# Reading a minibinder's interface with a tail assembly chaperone

One glutamate of our target, a tail assembly chaperone, stands out: it offers the starting 92-residue minibinder a charge partner, a backbone hydrogen bond and a packing surface all at once.

Target: MALEKFHWRLKGAPKTKEIILPRFGQIPGGIFRKLRKADELEQFYGLLETLLEKKMCTEKALELIDELTLEQQMDLMLAWQKDSEMEGGGPES

Starting binder: MTFEELERELEEIRRAAAETGDLEELRRLYRRLYERARNFDSERAARIAEIAKAMADNIDRYDIDFVRIWLMQLVFILKLRVRARRAREAAQ

That residue is target Glu40. Every structure here, and every verdict on whether binding rises, falls or holds, comes from computation rather than measurement. Each variant mutates the binder and is compared with the parent sequence, the best design so far.

## 1. Arg61Gly

Q: Does Arg61Gly weaken or strengthen the binder's grip?

A: Neither; the predicted grip is essentially unchanged. Arg61, in binder helix 3, only grazes target Gly88, so little seems lost when glycine makes no lasting contact. Arginine stays.

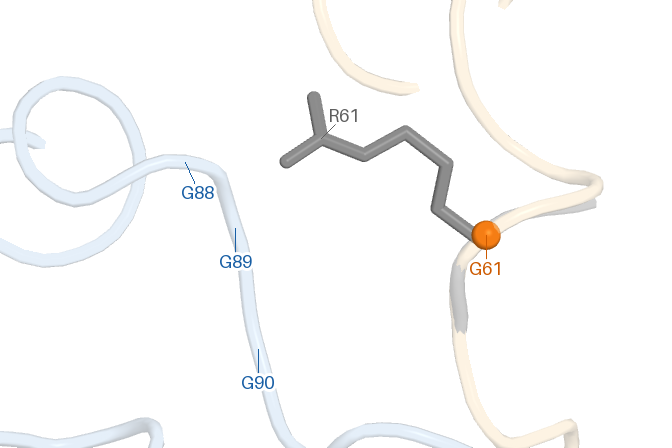
Arg61Gly near target Gly88, Gly89 and Gly90, with the old side chain gray, the new residue orange and the target blue. The close-ups each come from a single predicted structure, whose polar contacts are dashed; the text goes by what most predictions agree on, which may be fewer bonds.

## 2. Phe76Ala

Q: Would Phe76Ala count as an affinity-maturing mutation?

A: No, it erodes predicted affinity. Phe76, in binder helix 4, rests against target Glu40 and Leu41. The alanine variant cannot be placed reliably, but a methyl group presumably covers too little of that surface. Phenylalanine stays.

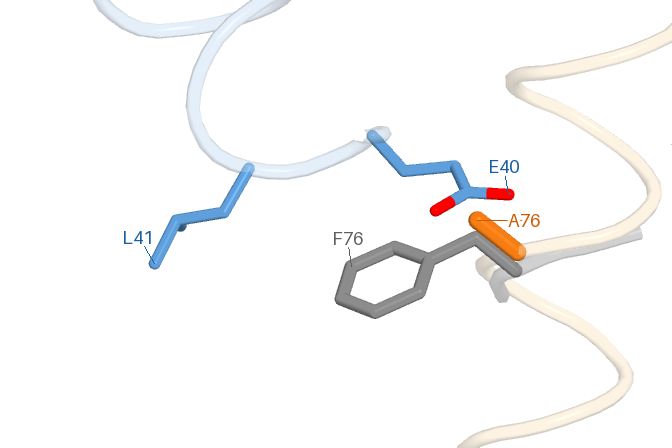
Phe76Ala beside target Glu40 and Leu41.

## 3. Ile69Phe

Q: Which binds more tightly, the Ile69Phe variant or the parent sequence?

A: The variant, by prediction, and it is carried forward. On binder helix 4, isoleucine touches target Phe32, Leu35, Arg36 and Gln43. Phenylalanine keeps Phe32 and Gln43 and trades the others for target Leu47 and Met77, suggesting a better reach into this largely hydrophobic patch.

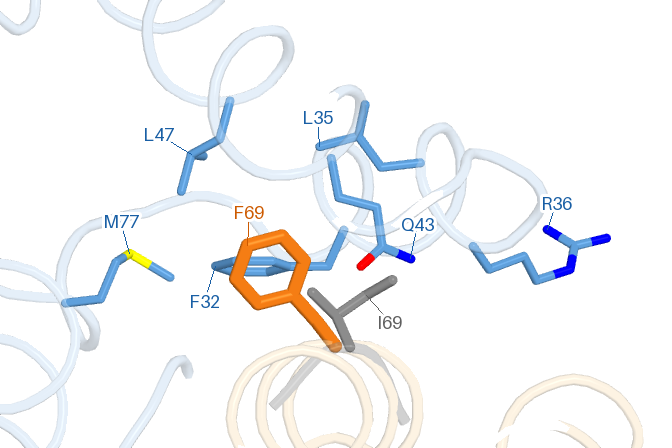
Ile69Phe among target Phe32, Leu35, Arg36, Gln43, Leu47 and Met77.

## 4. Leu74Pro

Q: How does Leu74Pro compare with the parent sequence in affinity?

A: It is predicted to fall far short, and is dropped. Binder Leu74 lies against target Gln81, while the proline variant yields no dependable bound structure. Proline lacks a backbone amide hydrogen and probably disrupts helix 4, the binder's main contact helix.

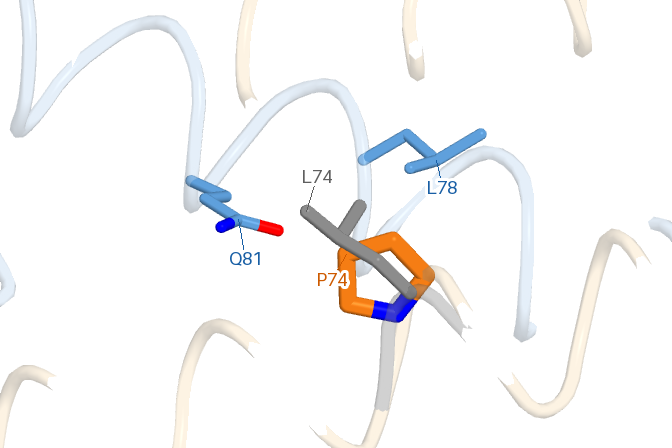
Leu74Pro beside target Leu78 and Gln81.

## 5. Phe66Glu

Q: Does Phe66Glu improve recognition of the target?

A: Yes, modelled recognition improves, and the mutation is kept. Early in binder helix 4, glutamate retains the ring's contacts with target Phe24 and Phe32 but loses Gly90 and Pro91. Elsewhere, binder Met55 meets target Glu85. Glu66 forms no salt bridge, and its contacts do not explain the gain.

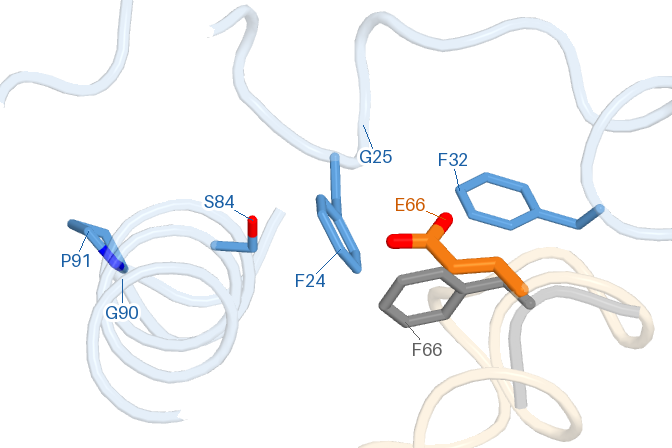
Phe66Glu with target Phe24, Phe32, Gly90 and Pro91.

## 6. Phe76Tyr

Q: Does Phe76Tyr loosen or tighten the binder's hold?

A: It loosens the predicted hold, so phenylalanine remains. Tyrosine still covers target Glu40 but loses Leu41. Together with the alanine result, this suggests the position needs a side chain both large and nonpolar.

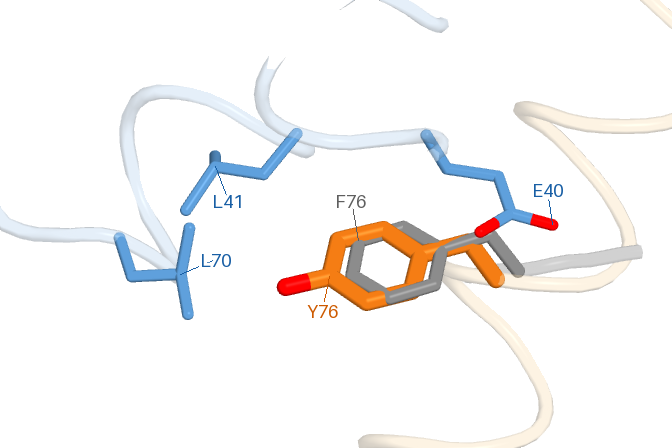
Phe76Tyr with target Glu40, Leu41 and Leu70.

## 7. Ala18Glu

Q: Would Ala18Glu mature affinity?

A: Yes, computed affinity rises, giving a new parent sequence. Alanine, in binder helix 1, has no stable target partner. Glutamate packs against target Lys37, forms a salt bridge with it and makes a backbone hydrogen bond to target Arg36, as binder Glu19 and Thr20 now do too. The negative charge plausibly anchors this helix end to the basic patch.

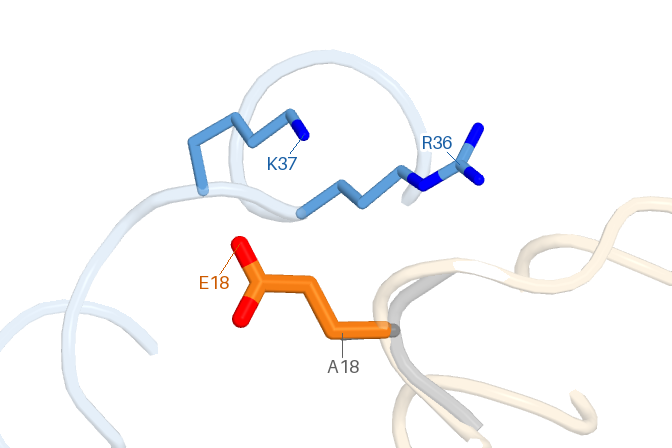
Ala18Glu beside target Arg36 and Lys37.

## 8. Gly21Asp

Q: Which holds the target more tightly, Gly21Asp or the parent sequence?

A: Neither; they look equivalent in the predictions, and glycine stays. This binder loop position goes from no persistent contact to a salt bridge with target Arg36. Binder Trp70 meanwhile loses target Ser84 and Glu85, and such shifts may offset the new pairing.

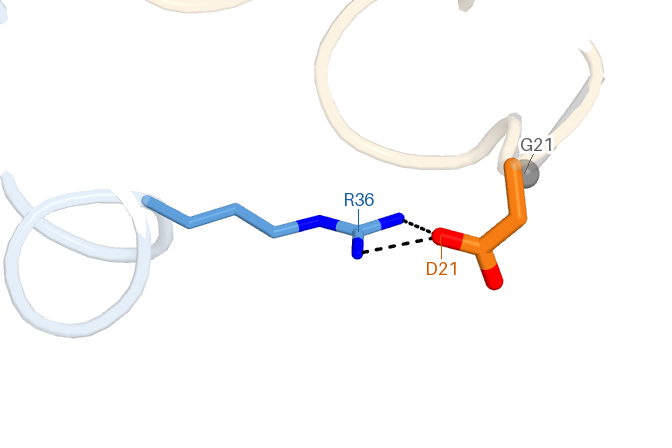
Gly21Asp beside target Arg36.

## 9. Arg47Leu

Q: How does the affinity of Arg47Leu compare with that of the parent sequence?

A: It is predicted to match closely, so the parent sequence stands. In binder helix 3, leucine gives up arginine's salt bridge to target Asp75 but still touches target Leu78, now joined by binder Ile48. Nonpolar packing may compensate for the lost charge pair.

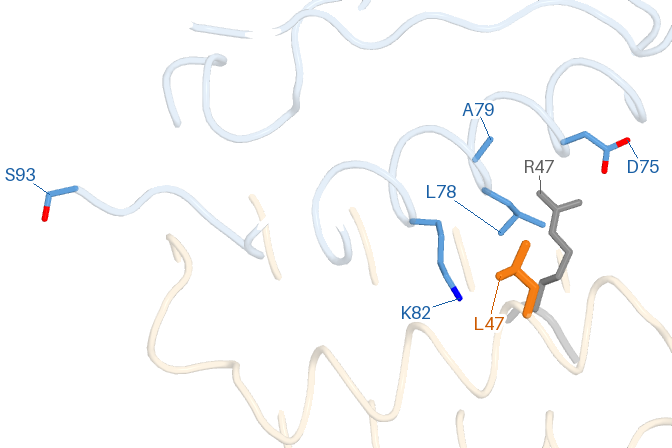
Arg47Leu with target Asp75, Leu78 and Lys82.

## 10. Glu66Trp

Q: Does Glu66Trp confer better recognition?

A: No, predicted recognition worsens, and glutamate stays. Tryptophan keeps target Phe24 and Phe32 and adds Ser84, while binder Trp70 loses target Ser84 and Glu85. Both aromatics tried here trail glutamate, so bulky rings seem unsuitable despite the aromatic neighbors.

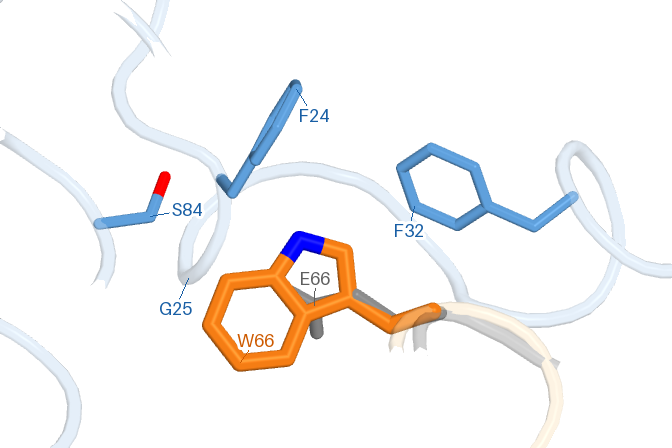
Glu66Trp with target Phe24, Gly25, Phe32 and Ser84.

## 11. Arg47Leu+Trp70Arg

Q: Does Arg47Leu+Trp70Arg weaken or strengthen the grip?

A: It greatly strengthens the predicted grip, and both mutations are carried forward. Binder Leu47 again keeps target Leu78 and gives up Asp75. In binder helix 4, Trp70 touches target Phe24, Gln81, Ser84 and Glu85; arginine keeps Phe24 and Gln81 and hydrogen-bonds to the latter's side chain and backbone.

Because Arg47Leu alone changes little on this same parent sequence, those hydrogen bonds are a likely source of the gain. Trp70Arg is not tested alone, however, and may depend on its partner.

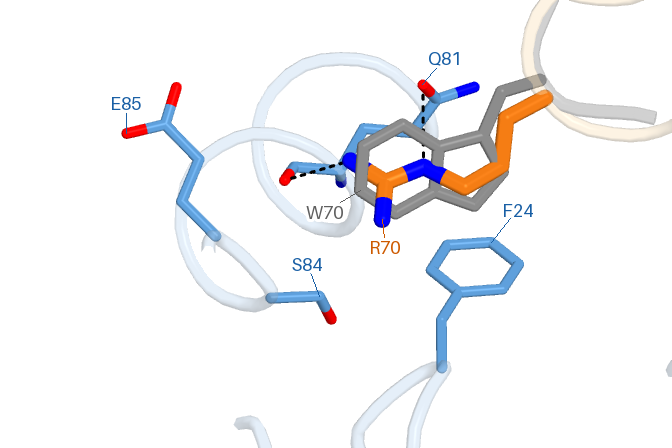
Trp70Arg with target Phe24, Gln81, Ser84 and Glu85.

## 12. Arg81Leu

Q: Is Arg81Leu an affinity-maturing mutation?

A: No, predicted affinity stays flat, and arginine remains. Late in binder helix 4, a salt bridge to target Glu71 gives way to a glancing contact with target Met74. The bridge appears dispensable, or is offset by binder Leu80 reaching target Leu70.

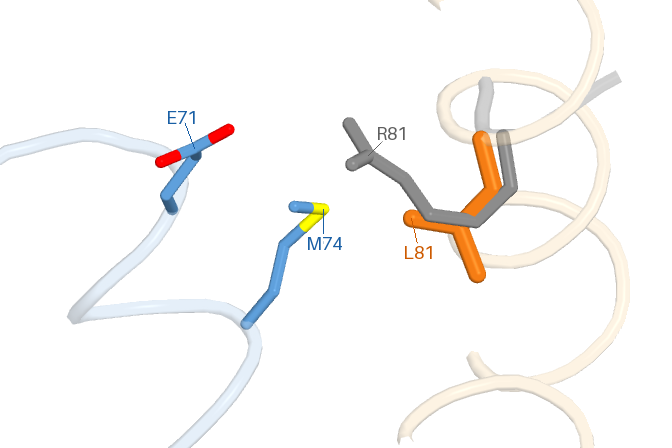
Arg81Leu beside target Glu71 and Met74.

## 13. Glu19Pro

Q: Set Glu19Pro beside the parent sequence: which binds more tightly?

A: Neither, by prediction, so glutamate stays. Its backbone hydrogen bond to target Arg36 becomes a faint touch, and binder Glu18 switches its salt bridge from target Lys37 to Arg36. Proline is probably tolerated because helix 1 ends here, whereas binder position 74 lies well inside a helix.

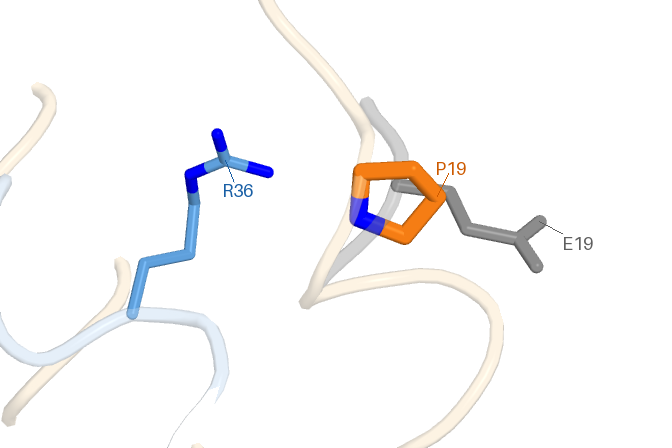
Glu19Pro beside target Arg36.

## 14. Phe69Leu

Q: Where does Phe69Leu stand against the parent sequence in affinity?

A: It is a close match in computed affinity, and phenylalanine stays. The binder's ring now touches target Phe24, Phe32, Leu35, Gln43 and Leu47; leucine loses Phe24 and Leu47. Aromaticity thus seems unnecessary, and the earlier isoleucine may have suffered from branching next to the backbone.

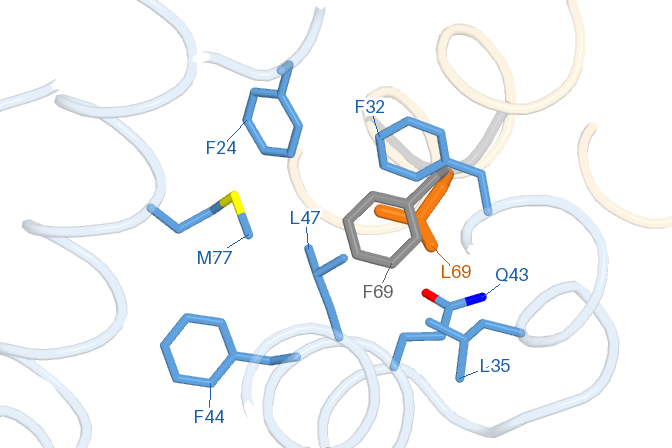
Phe69Leu among target Phe24, Phe32, Leu35, Gln43 and Leu47.

## 15. Arg14Tyr

Q: Does Arg14Tyr sharpen recognition of the target?

A: No, modelled recognition is unaffected, and arginine is retained. In binder helix 1, tyrosine still leans on target Glu40 but loses the salt bridge to it and the hydrogen bond to target Ala38's backbone. Binder Lys79 pairs with Glu40 instead, perhaps making up the difference.

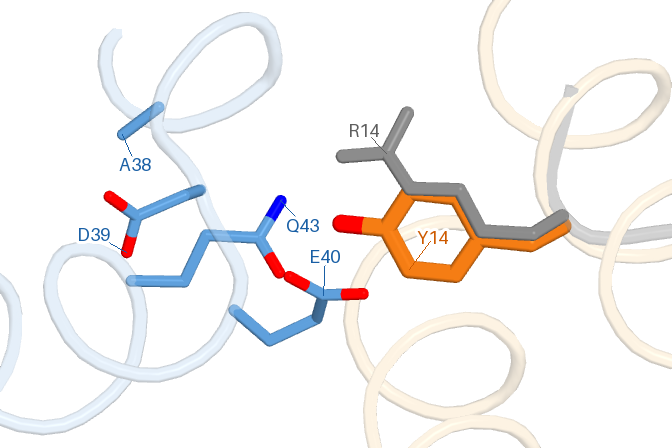
Arg14Tyr with target Ala38, Asp39, Glu40 and Gln43.

## 16. Ile51Tyr

Q: Is the grip weaker or stronger with Ile51Tyr?

A: It is predicted to be weaker, so isoleucine stays. From binder helix 3, Ile51 contacts target Leu78, Gln81 and Lys82. Tyrosine loses Gln81, binder Arg70 loses a hydrogen bond to that residue, and binder Ile48 leaves target Leu78. The larger ring may crowd this cluster.

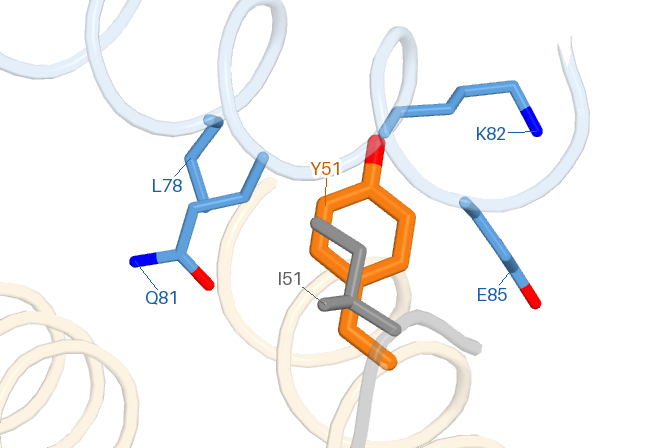
Ile51Tyr with target Leu78, Gln81, Lys82 and Glu85.

## What this target wants

The best design is variant 11, carrying Ala18Glu+Arg47Leu+Phe66Glu+Ile69Phe+Trp70Arg. It is predicted to bind far better than the start, with a confidently modelled interface.

Final binder: MTFEELERELEEIRRAAEETGDLEELRRLYRRLYERARNFDSERAALIAEIAKAMADNIDRYDIDEVRFRLMQLVFILKLRVRARRAREAAQ

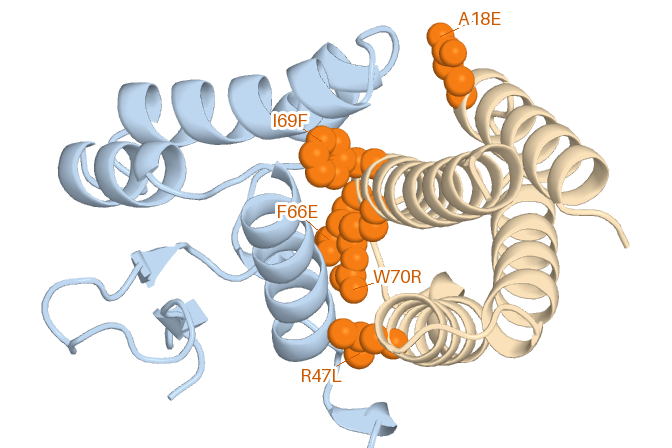
The final complex, with the target pale blue, the binder pale orange and side chains that differ from the start as orange spheres.

The predictions favor an interface carried by binder helix 4: phenylalanine or leucine at 69 against target Phe32 and Leu35, phenylalanine at 76 over target Glu40 and Leu41, and glutamate at 66. They also favor arginine at 70, tested alongside leucine at 47, hydrogen-bonding to target Gln81. Support comes from binder Ile51 against target Leu78, and from an acidic side chain at binder position 18 facing target Arg36 and Lys37.

On the binder, they disfavor proline at 74, alanine or tyrosine at 76, large aromatics at 66 and tyrosine at 51. Salt bridges need judging individually, since adding one at binder position 21, or removing one at 14, 47 or 81, leaves predicted binding about the same.